# A nanobody against a PepSY domain, mutation by mutation

The surface this nanobody covers centres on an exposed strand edge, where acidic and aromatic side chains lie beside a helix and nearby loops. It belongs to a PepSY domain-containing protein from Alphaproteobacteria, and the sequence may be just one domain.

Target sequence: MIRTGFAALALAGLTLPAGAMADTPPPPNAQPLSRIIATVEGSAQNLAYIEDVSWDDDGYWEVEYRTTEGREVEIRVDPVTGQNR

Starting nanobody: AVQLQASGGGFVQPGGSLRLSCAASGFTFSDYSMGWFRQAPGKEREFVSYIYSDGIRIYYEDSVKGRFTISRDNSKNTVYLQMNSLRAEDTATYYCAASIFIVSPYHVRREFYWGQGTQVTVSS

The predicted pose of the binder on its target:
Amino acid sequence: MIRTGFAALALAGLTLPAGAMADTPPPPNAQPLSRIIATVEGSAQNLAYIEDVSWDDDGYWEVEYRTTEGREVEIRVDPVTGQNR
Amino acid sequence: AVQLQASGGGFVQPGGSLRLSCAASGFTFSDYSMGWFRQAPGKEREFVSYIYSDGIRIYYEDSVKGRFTISRDNSKNTVYLQMNSLRAEDTATYYCAASIFIVSPYHVRREFYWGQGTQVTVSS
């Protein structure tokens, strides 16, 4: 059975629910996630599209993206600066 | 029901051109990024091209850059792939896809909803 998950969600203005889901939530001075995503899309070499973004309890965004060569790449992104760590 | 119907495939000689179309229905097309993927026999499906919902951010797989052009027409709920300078290695079933995001606390995951494929065969 093909999954038909057309929950219409746009990345612009992405809202993350507040909750007890992570031990170390993003700090108050973190950039909006939409800006983090835009920075990665503008700076990553050979990026085709971002596949996954998840907050890691160690205090960074883990970003996985597909390259134009077809490989999957994973980077760690600082929530305040938007730079790779 | 959500439908993505790809068309425009066919048999063509090397150096030739084809234009693929993908008509969408059952959802608000202008809200979704769209992509073209292809799968040759015995191979995994691979990325070909991607166009964001804004119609401005556009990406191509390395081997098709300069030969293929993706575009969209939100008034017709259609995404296109213009394929020029076709090569035997471009032979595959081509699929269009609508990109959605699954959002949960501190996690954003991209998923694709796939249409039916259209066959492109490049051979002399």

Nothing here is tested at the bench: structures and effects on binding are all computed. Numbering is sequential along each chain, with no antibody scheme.

At the start, the binder's CDR3 loop makes backbone hydrogen bonds to target Glu51, Val53 and Trp55, while several of its aromatic rings surround target Tyr49. Each step mutates the current lead, the best binder so far.

## Step 1: I100N and R109K

Can I100N with R109K be regarded as beneficial for engaging the target?

Result: No, the pair is predicted to be detrimental. In CDR3, Ile100 rests on target Gly5, and Arg109 grazes target Glu51 and Asp52. The variant cannot be placed reliably, so the cause is unclear.

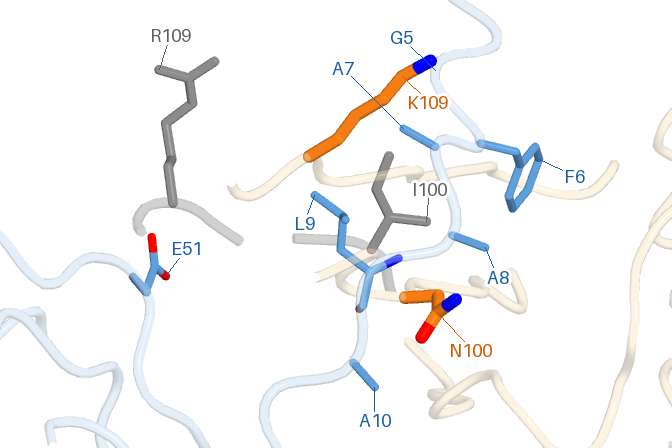
I100N and R109K on the earlier pose near target Gly5 and Glu51, with old side chains gray, new ones orange and target residues blue. Here and below, any dashes link polar atoms that lie close in one sampled model; the text counts only contacts that most of the models share.

## Step 2: S104T

Should S104T go into affinity maturation?

Result: Yes; it is predicted to boost binding greatly, and the variant becomes the current lead. CDR3's Ser104 only brushes target Leu16, whereas threonine, with its extra methyl group, sits against target Leu9. The pose shifts: binder Phe101 gains target Ile37, and binder Tyr52 trades its hydrogen bond with target Glu41 for one to the Ala48 backbone, also meeting target Tyr49. The benefit may owe much to this reseating.

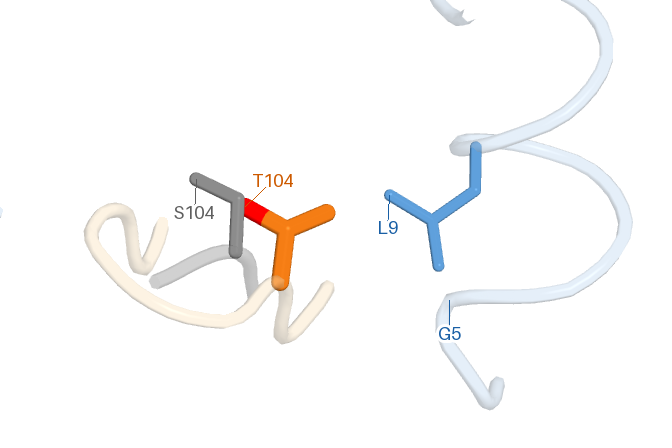
S104T near target Gly5 and Leu9, with the old binder laid onto the new pose.

## Step 3: V108I

What is the net effect of giving the current lead V108I?

Result: A net loss in predicted binding. This CDR3 position keeps its backbone bond to target Val53 and its contact with Leu33, but exchanges target Ile37 for Leu14 as the pose moves. Valine may simply fit better beside the helix.

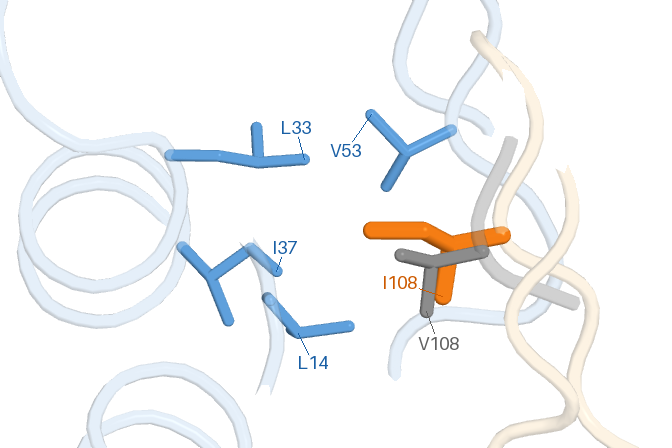
V108I among target Leu14, Leu33, Ile37 and Val53, in the new pose.

## Step 4: R57I, I100R and H107L

Are R57I, I100R and H107L beneficial together?

Result: No, they are modelled as severely detrimental, with no dependable pose. Nonpolar replacements cannot keep CDR2 Arg57's salt bridge to target Glu41 or CDR3 His107's hydrogen bond to target Asp52. Binder Ile100 has no stable contact to lose here, though its new charge could also matter.

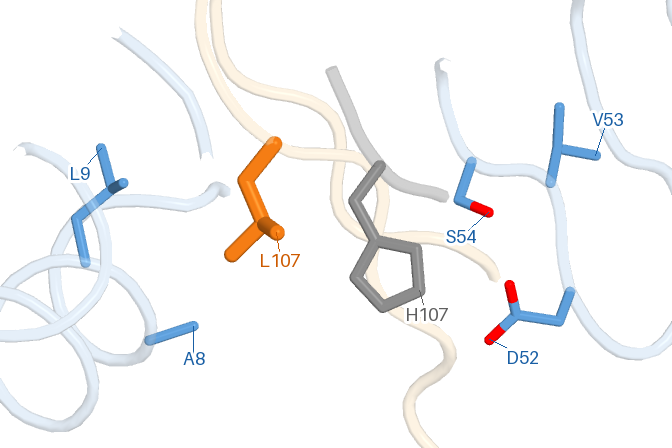
H107L on the earlier pose, beside target Asp52 and Ser54.

## Step 5: F101M

Should F101M be carried forward?

Result: No; it is expected to undermine binding badly. CDR3's Phe101 lies against target Ile37 and Ile50, and the methionine variant finds no convincing placement. A broad, rigid ring probably spans helix and strand better than a flexible chain.

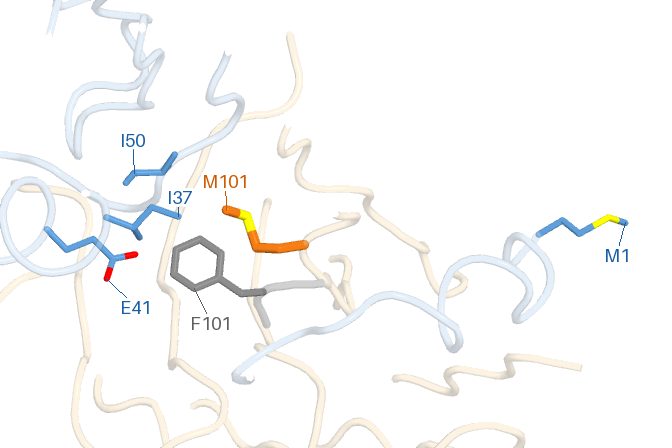
F101M near target Ile37, Glu41 and Ile50.

## Step 6: I100W

What does I100W do to binding overall?

Result: It brings a large predicted loss. Binder Ile100 has no steady partner in the current lead, and the variant's pose is uncertain, so contacts do not explain this.

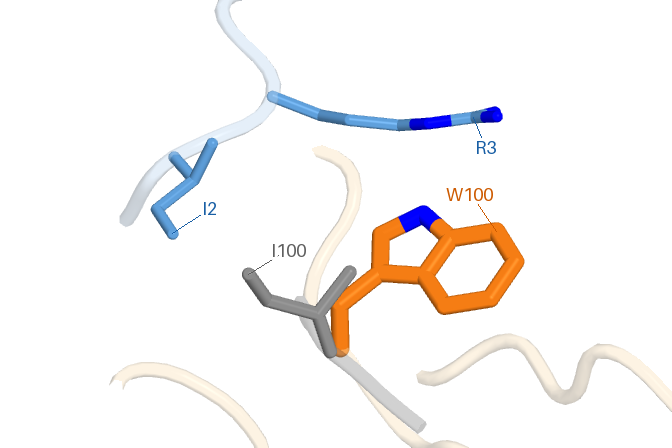
I100W on the earlier pose, near target Ile2 and Arg3.

## Step 7: F101L, Y106F and H107R

Can F101L, Y106F and H107R be counted as helpful?

Result: No, they are computed to be very harmful. Binder Phe106 keeps the tyrosine's contacts with target Pro26 and Trp55 and adds Pro25, while binder Arg107 forms a salt bridge to target Asp52. Binder Leu101, however, loses target Ile37 and scarcely reaches Ile50, making it the likeliest cause.

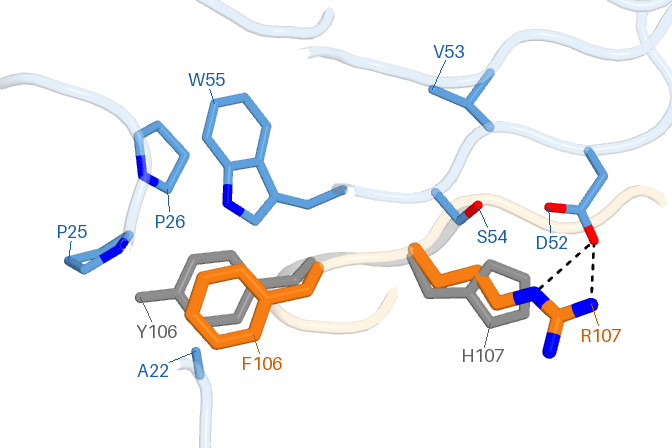
Y106F and H107R beside target Pro25, Pro26, Asp52 and Trp55.

## Step 8: Y52R and Y106W

Do Y52R and Y106W belong in affinity maturation?

Result: No; they seem to weaken modelled binding sharply, leaving no trustworthy pose. Arginine replaces the CDR2 tyrosine that engages target Ala48 and Tyr49, and tryptophan enlarges the CDR3 ring against target Pro26 and Trp55. Either could spoil the fit.

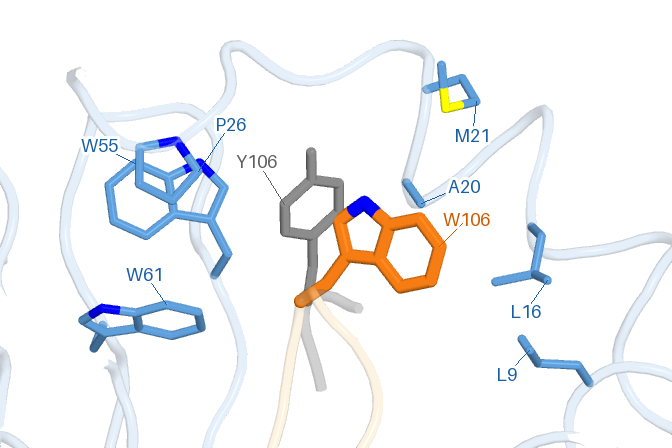
Y106W on the earlier pose, near target Met21, Pro26 and Trp55.

## Step 9: I102V and H107R

What is the net effect of I102V with H107R?

Result: A net gain in predicted binding, and both join the current lead. Binder Arg107 turns histidine's hydrogen bond with target Asp52 into a salt bridge and still touches target Ser54. Binder position 102 has no lasting contact before or after. Charge pairing on this acidic strand is a plausible reason, although neither mutation is tried alone.

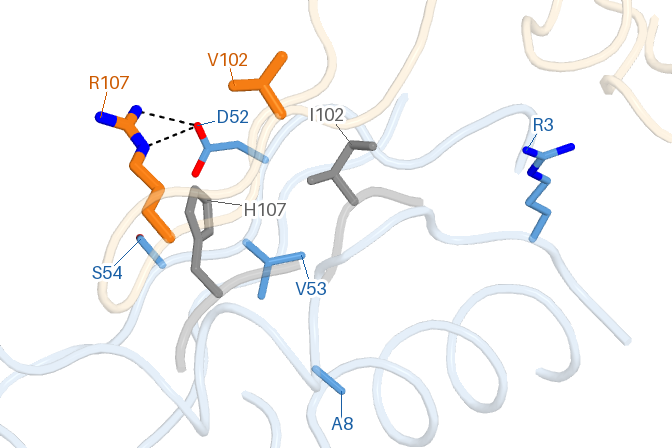
H107R and I102V with target Ala8, Asp52 and Ser54.

## Step 10: R57V, T104I and V108N

Do R57V, T104I and V108N benefit engagement of the target?

Result: No, the prediction is far worse, and the pose is unresolved. R57V removes the charge paired with target Glu41, and V108N puts a polar amide near the helix's hydrophobic residues; both may hurt. Binder Thr104 has no consistent contact by this stage.

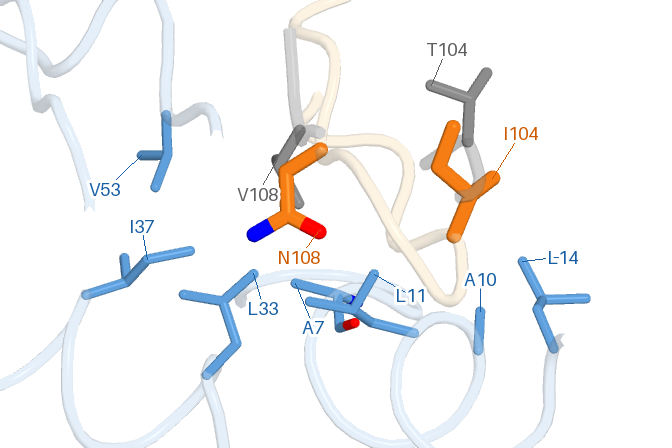
V108N and T104I on the earlier pose, near target Leu14, Leu33, Ile37 and Val53.

## Step 11: R110W

Should R110W be adopted?

Result: No; it is predicted to undermine binding heavily. CDR3's Arg110 lies along target Tyr49 and Glu51 and hydrogen-bonds to the backbone of Ile50 and Glu51. The variant has no reliable pose, suggesting that a bulky ring cannot replace arginine's long, polar reach.

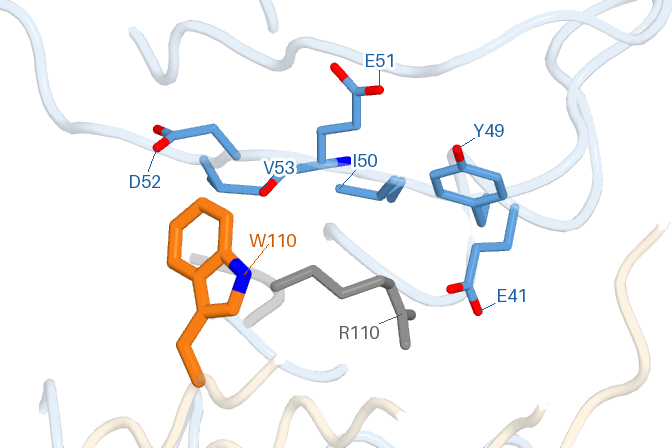
R110W on the earlier pose, beside target Tyr49, Ile50 and Glu51.

## Step 12: S30G and Y50S

Where do S30G and Y50S leave binding?

Result: At a large computed loss, without a settled pose. CDR1's Ser30 has no regular partner, whereas CDR2's Tyr50 leans on target Tyr49. Losing that ring is the more obvious explanation.

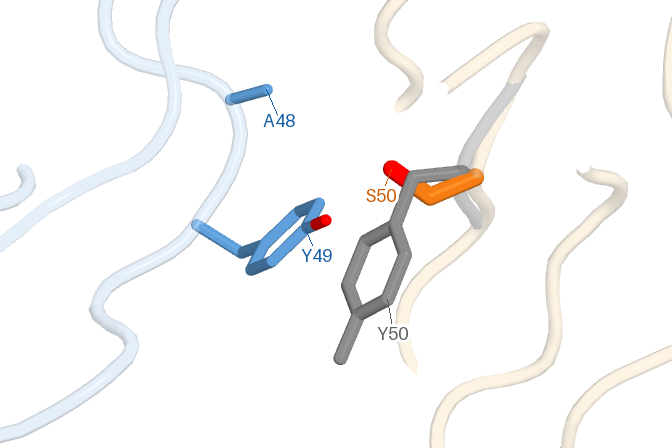
Y50S on the earlier pose, beside target Ala48 and Tyr49.

## Step 13: V108Y and R109H

Can V108Y with R109H be considered beneficial?

Result: No, the pair is predicted to be highly detrimental, and its placement is doubtful. Binder Val108 pairs backbones with target Val53, while binder Arg109 only skims the strand. Tyrosine may be too large to preserve that pairing.

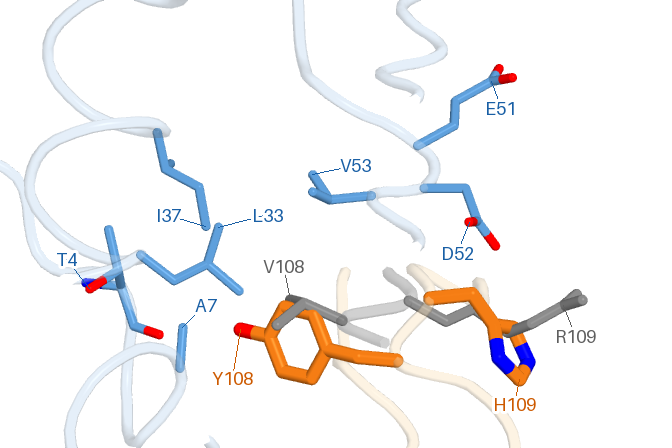
V108Y and R109H on the earlier pose, near target Leu33, Ile37, Asp52 and Val53.

## Step 14: Y50I and Y52L

Should Y50I and Y52L go into affinity maturation?

Result: No; modelled binding falls steeply. Binder Ile50 still meets target Tyr49, but binder Leu52 loses both that contact and the bond to target Ala48, merely brushing Glu41. The pose shifts, moving binder Tyr59 from target Thr68 to Leu47. Leucine's lack of a ring and hydroxyl may be responsible.

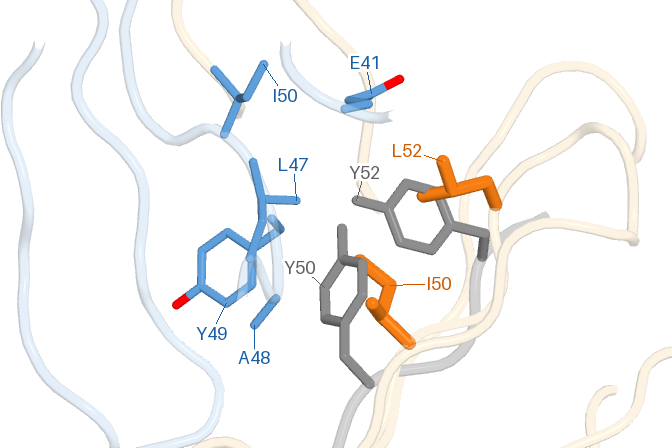
Y52L and Y50I with target Glu41, Ala48 and Tyr49.

## Step 15: Y50F, Y106G and E111Q

What is the net effect of Y50F, Y106G and E111Q?

Result: A net gain in expected binding, and all three enter the current lead. Binder Phe50 holds target Tyr49 without a hydroxyl. Binder Gly106 gives up packing against target Leu16, Met21, Pro26 and Trp55, yet keeps the backbone bond to Trp55 as the pose shifts. Binder position 111 makes no steady contact, though removing its negative charge might suit this acidic target. The contacts alone do not explain the gain.

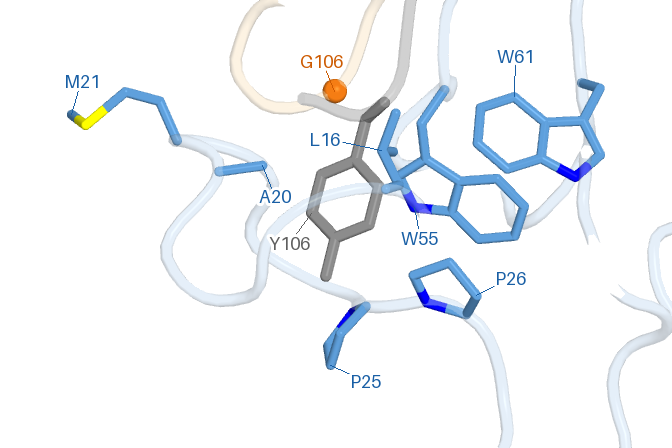
Y106G near target Leu16, Met21, Pro26 and Trp55.

## Step 16: Y32W and F101V

Are Y32W and F101V good for engaging the target?

Result: No, they are modelled as strongly detrimental. CDR1 position 32 has no stable contact with either side chain. In a shifted pose, binder Val101 touches target Leu9 instead of Ile37 and Ile50, again suggesting that the phenyl ring matters.

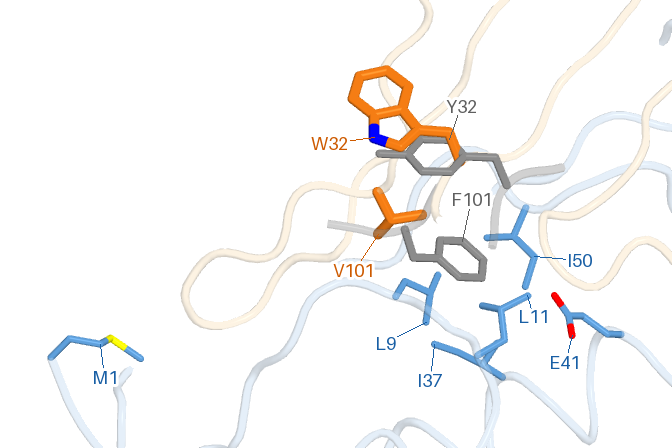
F101V and Y32W with target Leu9, Ile37 and Ile50.

## Step 17: I100L, G106Y and R109A

Should I100L, G106Y and R109A be taken up?

Result: No; predicted binding suffers greatly, and no clear pose emerges. Beforehand, binder Ile100 touches target Leu9, Gly106 bonds to target Trp55, and Arg109 grazes the acidic strand. Earlier leads tolerate Tyr106, so suspicion leans toward the other mutations.

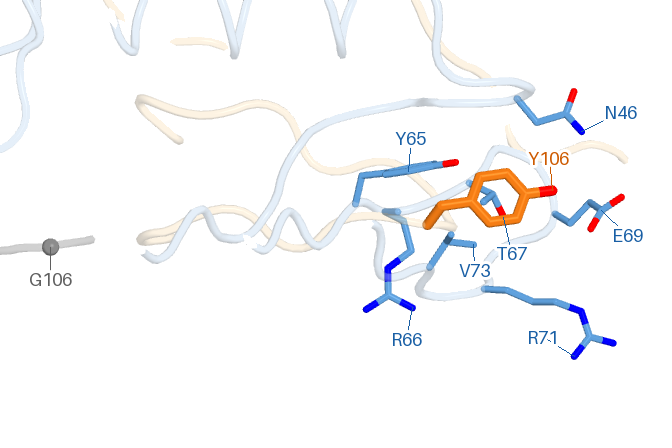
G106Y on the earlier pose, with target Tyr65, Arg66 and Thr67.

## Step 18: Y52L, F101L and Q111K

How does binding change with Y52L, F101L and Q111K?

Result: There is a large predicted loss, with no credible pose. The binder gives up the rings that engage target Ala48 and Tyr49 from CDR2, and Ile37 and Ile50 from CDR3. That probably matters more than replacing its Gln111, which has no steady partner.

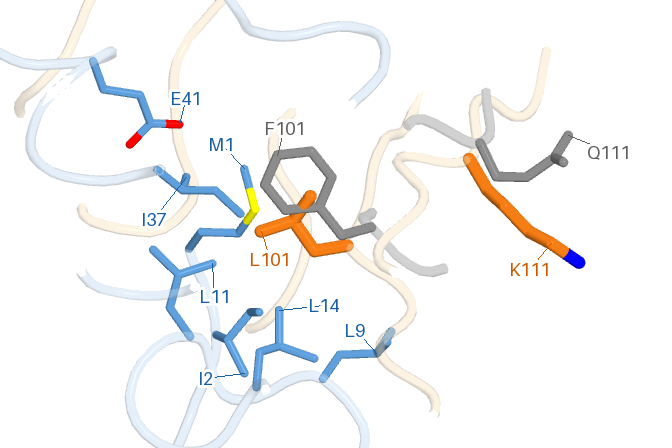
F101L and Q111K on the earlier pose, near target Leu9, Ile37 and Glu41.

## The resulting nanobody

The best design comes from step 15 and carries Y50F, I102V, S104T, Y106G, H107R and E111Q. It is predicted to bind far better than the start, with a confidently modelled interface.

Final sequence: AVQLQASGGGFVQPGGSLRLSCAASGFTFSDYSMGWFRQAPGKEREFVSFIYSDGIRIYYEDSVKGRFTISRDNSKNTVYLQMNSLRAEDTATYYCAASIFVVTPGRVRRQFYWGQGTQVTVSS

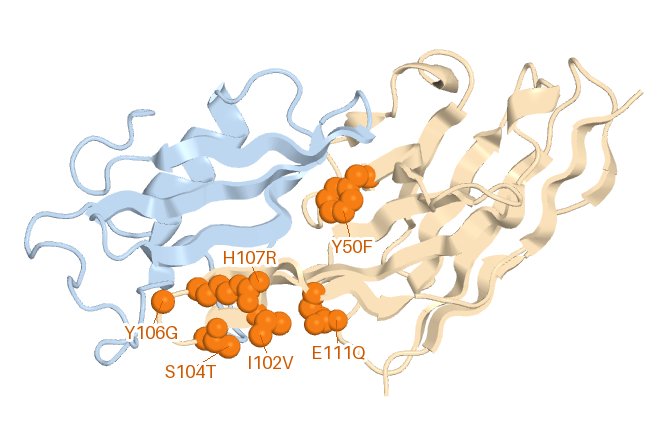
The whole final complex, with the target pale blue, the binder pale orange and the mutated side chains as orange spheres.

## What this target wants

The predictions favor a CDR3 whose backbone at positions 106, 108 and 110 pairs with target Trp55, Val53 and Glu51. Glycine can suffice at 106, while compact valine is preferred at 108 and arginine at 110. They also favor binder Phe101 across target Ile37 and Ile50, and threonine at 104, the only mutation that improves the design when tried alone.

Around target Tyr49, the preferred binder offers aromatic rings: Phe37, Phe47, Phe50, Phe112 and Tyr52, which also hydrogen-bonds to the target backbone. Its Arg57 and Arg107 complement target Glu41 and Asp52.

The predictions argue against replacing binder Phe101 or Arg110, enlarging Val108, or putting tryptophan at 100. Designs that lose Tyr52, Arg57, Arg109 or the ring at 50 also fare poorly, though that evidence comes only from combined mutations.